# An antibody Fv against a GIY-YIG domain-containing protein

The binder covered a surface of a GIY-YIG domain-containing protein made of a helix, the loops on either side of it, and a loop near the N-terminus. Charged side chains lay there among tryptophans, prolines and alanines.

Target sequence: MPARPTVYIMTNRPRGTLYVGVTGNLVRRVWEHRSHAMPGFTDRYNLEHLVWFEAHDRPGTAIQREKSLKRWRRQWKIELVEAHNPAWRDLWAQIAGP

Starting Fv: VH: QVQLVQSGAEVKKPGASVKVSCKASGYGSDSSLLNWMRQAPGQGLEWMGWILKFARLTTYADKFQGRVTFTLDTSISTAYMELSRLRSDDTAVYYCARPDYSDEISLGALDIWGQGTLVTVSS VL: DVVMTQSPLSLPVTLGQPASISCRSSQSLLVDDGNNYLHWYLQKPGQSPQLLIYLASNRASGVPDRFSGSGSGTDFTLKISRVEAEDVGVYYCMQSVQVPLTFGQGTKLEIK

Modelled complex:
């Protein structure tokens, strides 16, 4: 299964603290966040829930998207999540599948 | 608080199109996940879809896919719902509605509703 | 799609008496955050719907405390402890766990 560069959003609760990231391996990166394997923002705020992601064809496109999303107003990030995931479900099970 | 004001009632013939407007005003009106619902006379509420204003990202309920289009004119803070190839069973009151983001605890609820627009389709 | 089923569809009530409306969903509305994404609306005659209860049990601003919501998972109840004349209208439950957002059929509350 080819890995795709992916922009994603982690949170601790609905409309909680939001972290925007980009990765070439979404499953591994989200696992690292959930297991607190990486010191930093997501570890400090217990951001263990994946609530949104977007796969891209090219790393450059994904990086530009991530930079753009980081500059967005908090309300716009909330609205983006809710437009795709209205109940703020943790999407980990969806990506970690069999 | 945001207010949503819709366009007036319309009478259409089968096969025509209708375009209903929903104008937002008040603090925070420039941003929303704007929902569209309809309600046939004496019937329940039916979700038609939504538009994420800043991204112009639309989602349509399957029933309306191919007949409905949501658009925006951001210069006048107005959203539009256009329904084409009208039939008599499209007679309904059409509503726009959105969350109130000033209250971060009412997750998923639709707090703010337009007054409704009656569209009558008759031959 | 999540199917929402209300009962009863018609509810005549004597003023001052309690009323109870049931809403059942075809899938669990309980999410990992501990919330049930189930909301109740009242549509009074000639008006737009108004939010009464959000996330199963929380009263919206300005809603009298005679309204209460309960339930979890797939079974939900709206209760009115003492019905008043202003409570007349159609009550809808709505789920917001996934698109399409879906409503129950409505329960018409009337004073008998």
């Amino acid at each position: 299964m080819p890995a795709r560069p992916t922009v994603y959003i982690m949170t601790n609760r609905p409309r909680g603290t939001l972290y925007v990231g980009v990765t070439g391996n979404l499953v591994r990166r989200v696992w690292e966040h959930r297991s607190h394997a990486m010191p930093g923002f997501t570890d400090r705020y217990n951001l263990e829930h994946l609530v949104w992601f977007e796969a891209h064809d090219r790393p450059g496109t994904a990086i530009q998207r991530e930079k753009s999303l980081k500059r967005w107003r908090r309300q716009w990030k909330i609205e983006l999540v809710e437009a795709h995931n209205p109940a703020w479900r943790d999407l980990w099970a969806q990506i970690a599948g069999p | 608080q945001v207010q949503l004001v819709q366009s007036g009632a319309e009478v259409k013939k089968p096969g025509a199109s209708v375009k209903v407007s929903c104008k937002a005003s008040g603090y925070g009106s420039d941003s929303s996940l704007l929902n569209w619902m309809r309600q046939a006379p004496g019937q329940g509420l039916e979700w038609m879809g939504w538009i994420l204003k800043f991204a112009r990202l639309t989602t349509y309920a399957d029933k309306f896919q191919g007949r409905v289009t949501f658009t925006l004119d951001t210069s006048i803070s107005t959203a539009y719902m256009e329904l084409s190839r009208l039939r008599s069973d499209d007679t309904a009151v059409y509503y726009c509605a959105r969350p109130d983001y000033s209250d971060e605890i009412s997750l998923g609820a639709l707090d703010i509703w337009g007054q409704g627009t009656l569209v009558t389709v008759s031959s | 799609d999540v199917v929402m089923t209300q009962s009863p569809l018609s509810l005549p009530v004597t003023l001052g008496q309690p009323a109870s409306i049931s809403c059942r969903s075809s899938q669990s509305l309980l999410v990992d955050d501990g919330n049930n994404y189930l909301h109740w609306y009242l549509q009074k005659p000639g008006q737009s719907p108004q939010l009464l209860i959000y996330l199963a049990s929380n009263r919206a601003s300005g809603v009298p405390d005679r309204f209460s919501g309960s339930g979890s998972g797939t079974d939900f109840t709206l209760k009115i402890s003492r019905v008043e004349a202003e409570d007349v209208g159609v009550y809808y439950c709505m789920q917001s766990v996934q698109v399409p957002l879906t409503f129950g059929q409505g329960t018409k509350l009337e004073i008998k």

All structures and binding effects here were computed, not measured, and may be mistaken.

Numbering is sequential along each chain and follows no antibody scheme. Binder residues carry the prefix VH or VL, and all others belong to the target. VH lay mainly along the helix from Arg74 to His84, while VL faced the following loop around Ala87. Both reached the loop bearing Pro14 and Arg15. Each trial made one or more replacements in the best design so far, called the template.

## CDR-H3, CDR-L1 and the target's loops

Trial 1 made VH L107A, and its predicted binding placed it far below the template. VH Leu107 had rested against Pro14 and Arg15, whereas the variant could not be positioned reliably. Alanine has much less nonpolar surface, which this template may have needed to seat the loop.

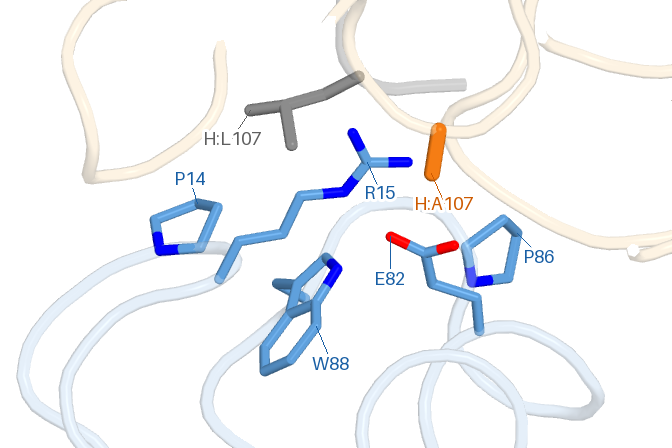
VH L107A near target Pro14 and Arg15, with the old side chain gray, the new one orange and target residues blue. Here and below, any dashes link polar atoms that lie close in one sampled model; the discussion ignores those that don't recur across predictions.

For VH L107D, in trial 2, the prediction was much poorer binding. No dependable arrangement replaced the leucine's contacts with Pro14 and Arg15. Aspartate could in principle pair with arginine, but partly burying its charge probably cost more than such a pairing could return.

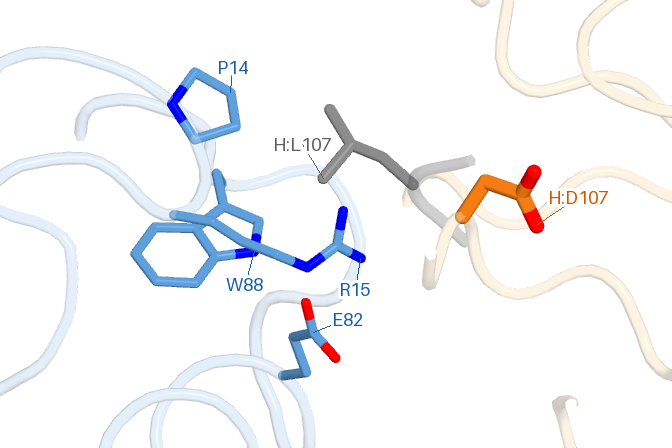
VH L107D with target Pro14, Arg15, Glu82 and Trp88.

Relative to the template, VL Y37R in trial 3 was predicted to disfavor complex formation. VL Tyr37 had lain against Ala87 and hydrogen-bonded to its backbone, while the variant's placement was uncertain. Arginine also donates hydrogen bonds, but likely could not reproduce the geometry of a rigid ring tipped with a hydroxyl.

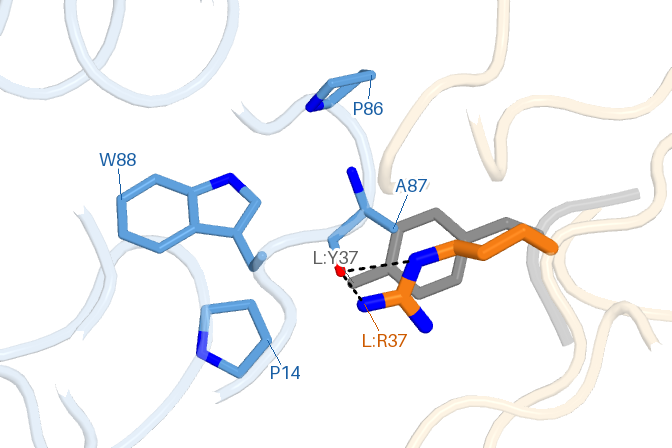
VL Y37R beside target Pro86, Ala87 and Trp88.

## CDR-H2 and CDR-H1 along the helix

In the modelled complex of trial 4, VH F54V bound about as favorably as the template, which was retained. Phenylalanine had touched Trp72, Trp76 and Glu79, and valine kept both tryptophans. A smaller nonpolar side chain apparently sufficed here.

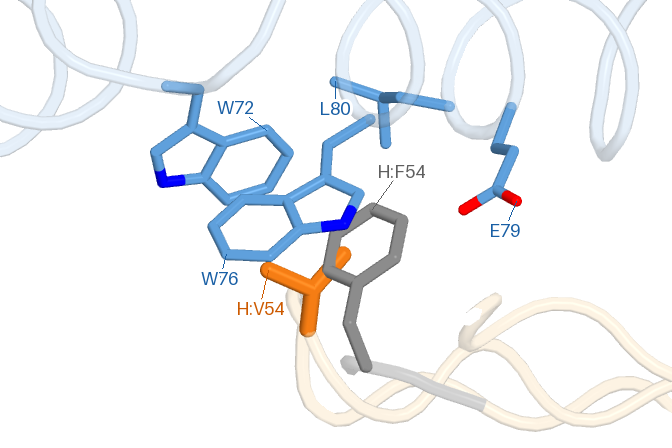
VH F54V facing target Trp72, Trp76 and Glu79.

With VH S32R applied in trial 5, predicted binding was reduced. Serine had only grazed Glu79, and the arginine variant yielded no trustworthy complex. Despite the opposite charge nearby, the long side chain may have been hard to accommodate.

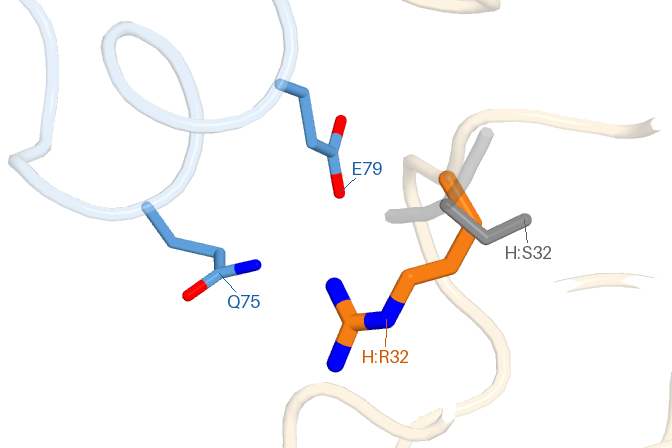
VH S32R near target Gln75 and Glu79.

When VH S32N was applied in trial 6, binding was expected to persist about unchanged. Where serine had brushed Glu79, asparagine met Trp76 and Glu79 and formed a backbone hydrogen bond with the latter. VH Asp30 gained a backbone hydrogen bond with Trp76, but VL Val31 lost Arg89. These changes perhaps offset one another, and the replacement was not kept.

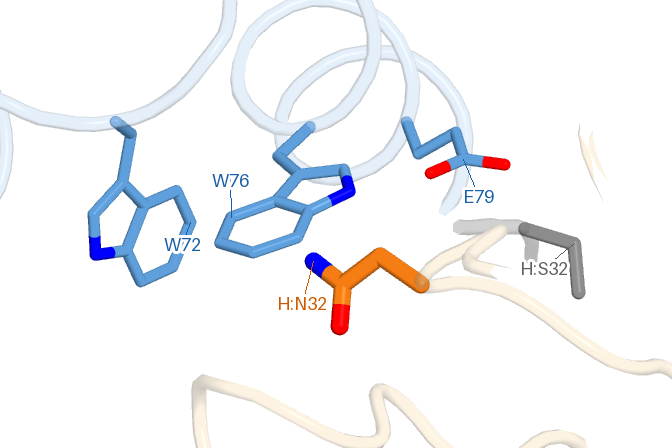
VH S32N with target Trp72, Trp76 and Glu79, the old binder laid onto the new pose.

## VL at the loop after the helix

Trial 7 made VL V97I, whose computed binding placed it roughly level with the template. Isoleucine preserved valine's contact with Ala87 and also reached Arg89. The extra reach brought no evident benefit, and valine stayed.

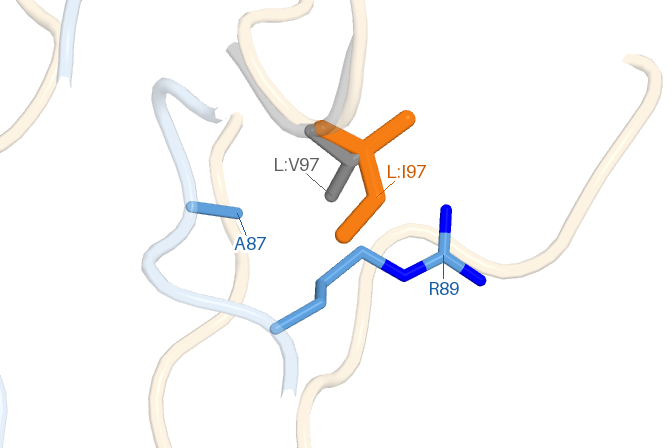
VL V97I beside target Ala87 and Arg89.

For VL Y37I, in trial 8, the forecast was far weaker binding. The variant lacked a convincing pose. Isoleucine has neither the ring nor the hydroxyl that tyrosine offered Ala87. Together with the arginine result, this suggested that neither hydrophobicity nor a hydrogen-bond donor alone was enough.

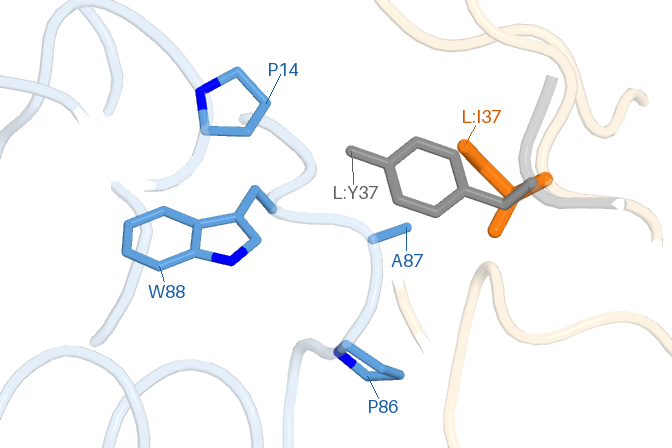
VL Y37I with target Pro14, Pro86, Ala87 and Trp88.

## The VH loops around Trp76 and Glu79

Relative to the template, VH S31H in trial 9 seemed, by prediction, to disfavor complex formation. Serine's hydrogen bond to Glu79 gave way to histidine lying against Trp76, and neighboring VH Asp30 lost its salt bridge with Arg73. The ring contact was probably poor compensation for those polar links.

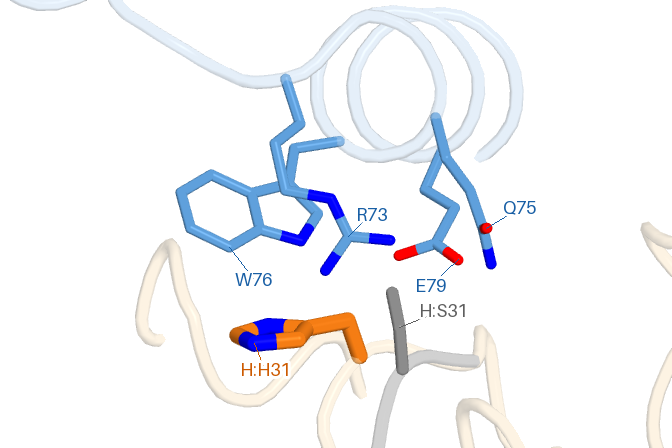
VH S31H among target Arg73, Gln75, Trp76 and Glu79.

As modelled in trial 10, VH S31N + D103E + G108Q bound less favorably than the template. Of the original residues, only VH Ser31 had a steady contact, its bond to Glu79, and the variant's contacts could not be assigned. Disturbing that bond was a plausible cause, though no replacement was tested alone.

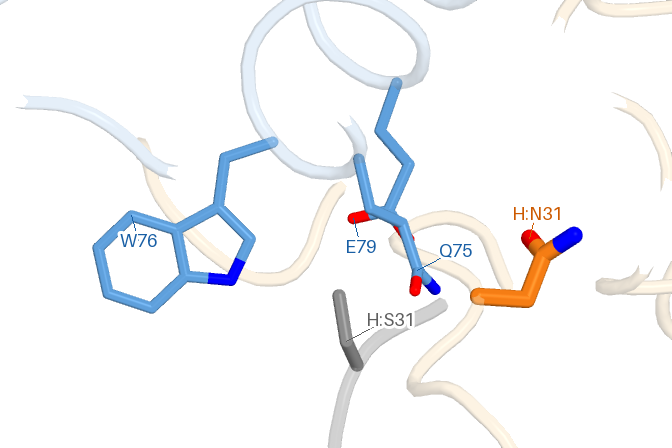
VH S31N near target Gln75, Trp76 and Glu79, the variant laid onto the earlier design's pose.

With VH F54Y applied in trial 11, predicted binding was enhanced, and this variant became the template. Of phenylalanine's partners, Trp72, Trp76 and Glu79, tyrosine retained only Trp76, while VH Ala55 took up Trp72. The loop may have settled differently, but the contacts did not clearly explain the gain.

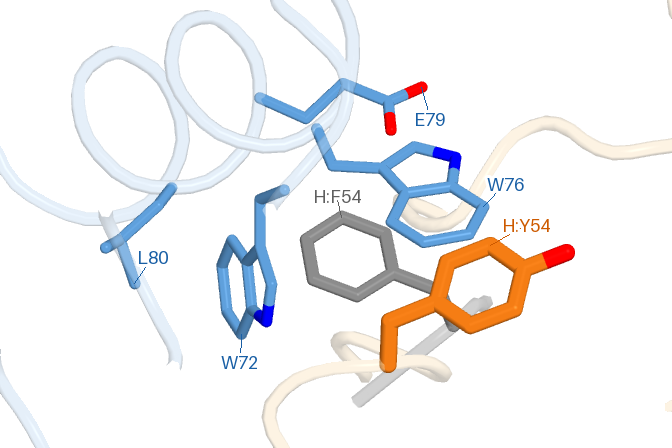
VH F54Y facing target Trp72, Trp76, Glu79 and Leu80.

## The target's loops and the adjoining helix

When VL Y37I was applied to the new template in trial 12, binding was expected to weaken sharply. Tyrosine had still made its contact and backbone hydrogen bond with Ala87, and the isoleucine variant again could not be placed with confidence. The preference for tyrosine thus held in both backgrounds.

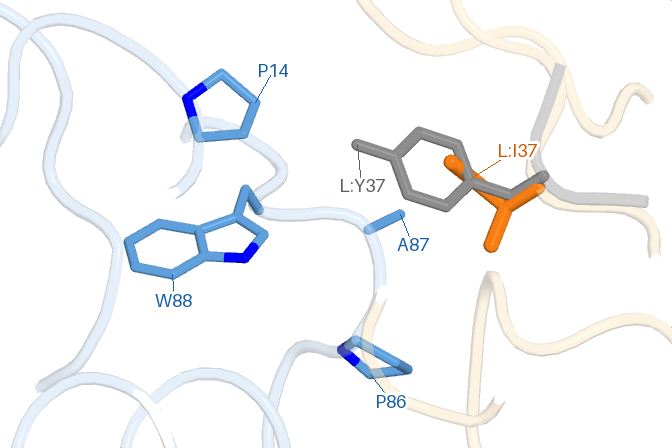
VL Y37I near target Pro86, Ala87 and Trp88, the variant overlaid on the earlier design's pose.

Trial 13 combined VH Y101F + VH L107I + VL S28T, and predicted binding fell far below the template's. VH Tyr101 had contacted Arg15, Gln75, Ile78 and Glu79 and hydrogen-bonded to Glu82. VH Leu107 had met Pro14 and Arg15, while VL Ser28 had only skimmed Arg89. No reliable structure emerged for the variant. The missing hydroxyl or the altered branching could have mattered, but their effects could not be separated.

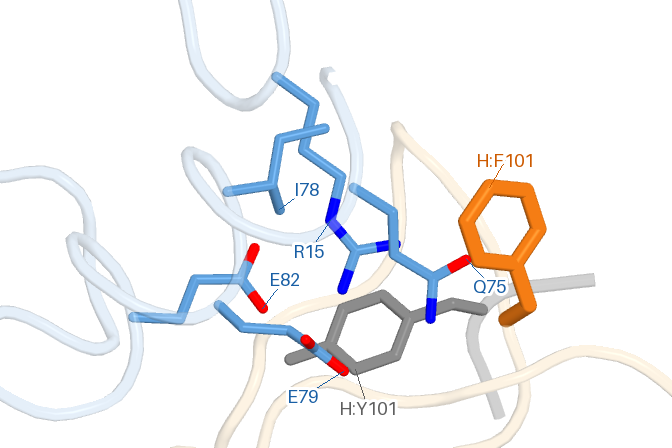
VH Y101F with target Arg15, Gln75, Ile78, Glu79 and Glu82, the variant set on the earlier design's pose.

For VH Y54V + L107A + D111V, in trial 14, the prediction was better binding, and all three entered the template. VH Val54 touched Trp72 as well as Trp76, VH Ala107 kept Arg15 but gave up Pro14, and VH position 111 had no steady contact before or after. VH Ser31 gained a backbone hydrogen bond with Gln75, and VH Leu33 shifted from Glu79 to Glu82. VH Trp50 gained Pro86 while losing His84 and its hydrogen bond to the Ala83 backbone.

Alone, VH L107A had been predicted to do great harm, so its effect apparently depended on its companions. The interface may have readjusted as a whole, and no single replacement could be credited.

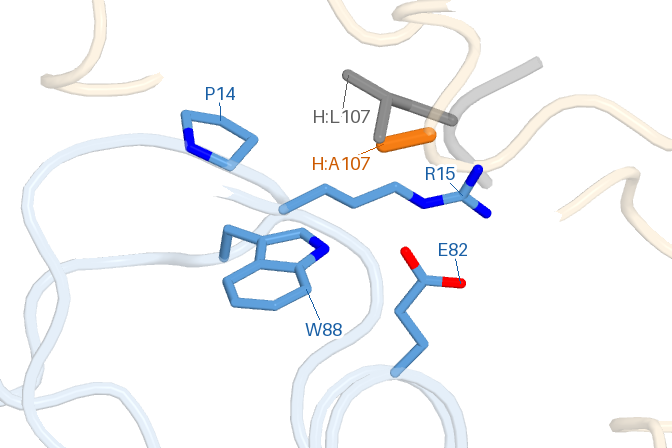
VH L107A with target Pro14, Arg15, Glu82 and Trp88.

## CDR-H3 and CDR-H2

Relative to the template, VH E104F in trial 15 was predicted to strongly disfavor complex formation. Glutamate had only brushed Arg15, too little to explain the loss, and the variant's pose was unresolved. An acid may simply have suited the neighborhood of Arg15 and Arg74 better than a bulky hydrophobic ring.

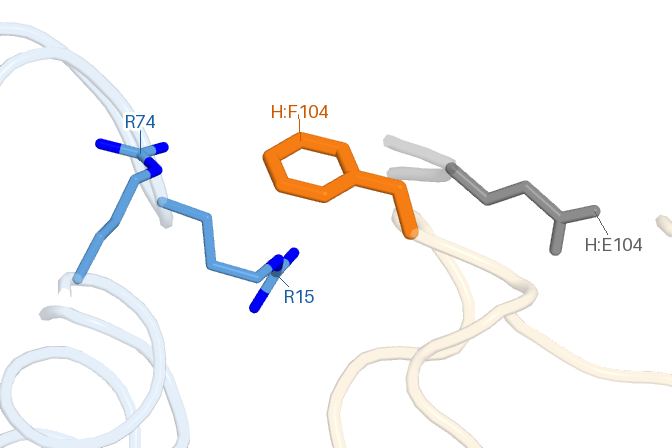
VH E104F near target Arg15 and Arg74.

As modelled in trial 16, VH L52F bound far less favorably than the template. Leucine had nestled against Glu79, Leu80 and Ala83, whereas phenylalanine gave no credible fit. Its larger, rigid ring probably crowded this face of the helix.

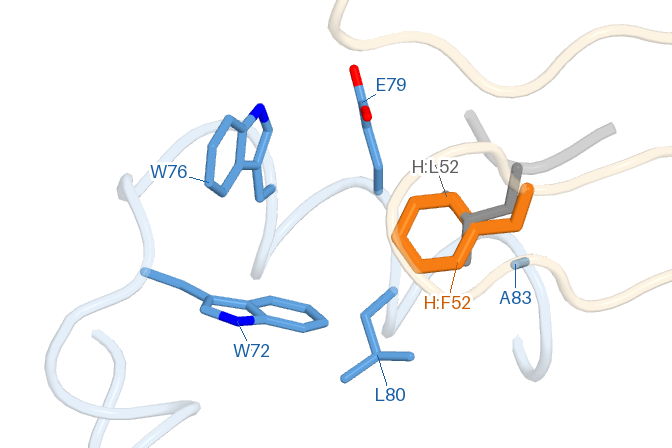
VH L52F beside target Glu79, Leu80 and Ala83.

With VH I105G applied in trial 17, computed binding was enhanced, and the replacement was carried forward. Neither residue touched the target steadily, so direct contacts offered no explanation. Glycine may have let CDR-H3 adopt a backbone shape that was difficult for branched isoleucine.

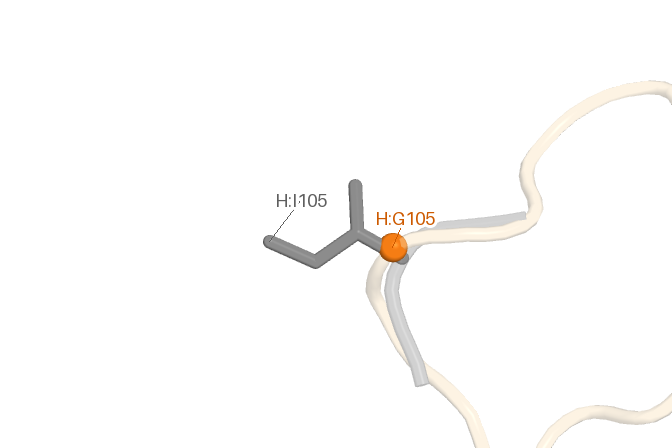
VH I105G, with no target residue close enough to be drawn.

When VH W50I + VH V54Y + VL D33L was applied in trial 18, binding was expected to weaken greatly. VH Trp50 had covered Ala83 and Pro86, but isoleucine scarcely reached Ala83. VH Tyr54 kept both target tryptophans, and VL position 33 moved from Pro14 to Arg13. VH Ser31 lost its bond with Gln75, and VH Leu33 exchanged Glu82 and Ala83 for Glu79. A new hydrogen bond from VH Ser32 to Glu79 and a contact between VH Leu57 and His84 did not compensate. Losing the broad indole was a likely contributor, although it was never isolated.

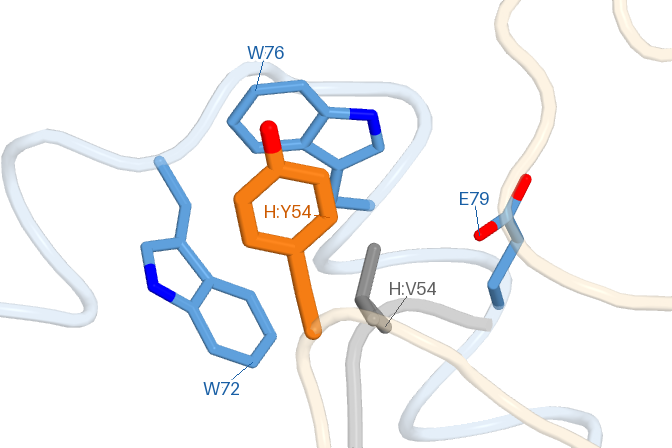
VH V54Y facing target Trp72, Trp76 and Glu79.

## The whole interface

The best design came from trial 17. It differed from the start by VH F54V + I105G + L107A + D111V and was predicted to bind far better, with a confidently modelled interface.

Final Fv: VH: QVQLVQSGAEVKKPGASVKVSCKASGYGSDSSLLNWMRQAPGQGLEWMGWILKVARLTTYADKFQGRVTFTLDTSISTAYMELSRLRSDDTAVYYCARPDYSDEGSAGALVIWGQGTLVTVSS VL: DVVMTQSPLSLPVTLGQPASISCRSSQSLLVDDGNNYLHWYLQKPGQSPQLLIYLASNRASGVPDRFSGSGSGTDFTLKISRVEAEDVGVYYCMQSVQVPLTFGQGTKLEIK

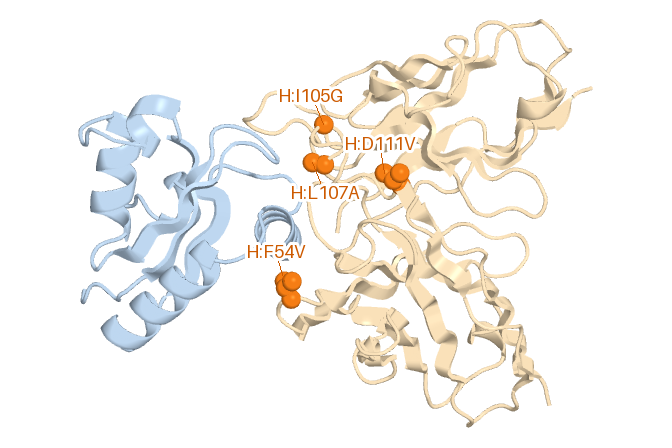
The final complex, with the target pale blue, the binder pale orange and side chains that differ from the start as orange spheres.

Along the helix, the predictions favored small, polar VH Ser31 bonding to Glu79, beside acidic VH Asp30 paired with Arg73. Nonpolar contact came from VH Leu33, Trp50 and Leu52 around Ala83. VH position 54 accepted valine or an aromatic ring against Trp76.

At the target's loops, they favored VL Tyr37 on Ala87 and retaining VH Tyr101 between Arg15 and the helix. The preferred CDR-H3 had flexible VH Gly105 and acidic VH Glu104, which in the final model formed a salt bridge with Arg74, while VH Asp100 and Asp103 made backbone hydrogen bonds with Arg15.

The predictions argued against replacing VL Tyr37, enlarging VH Ser31 or Leu52, and placing arginine at VH 32, phenylalanine at VH 104 or aspartate at VH 107. They favored alanine at VH 107 only in the company of VH Val54 and Val111.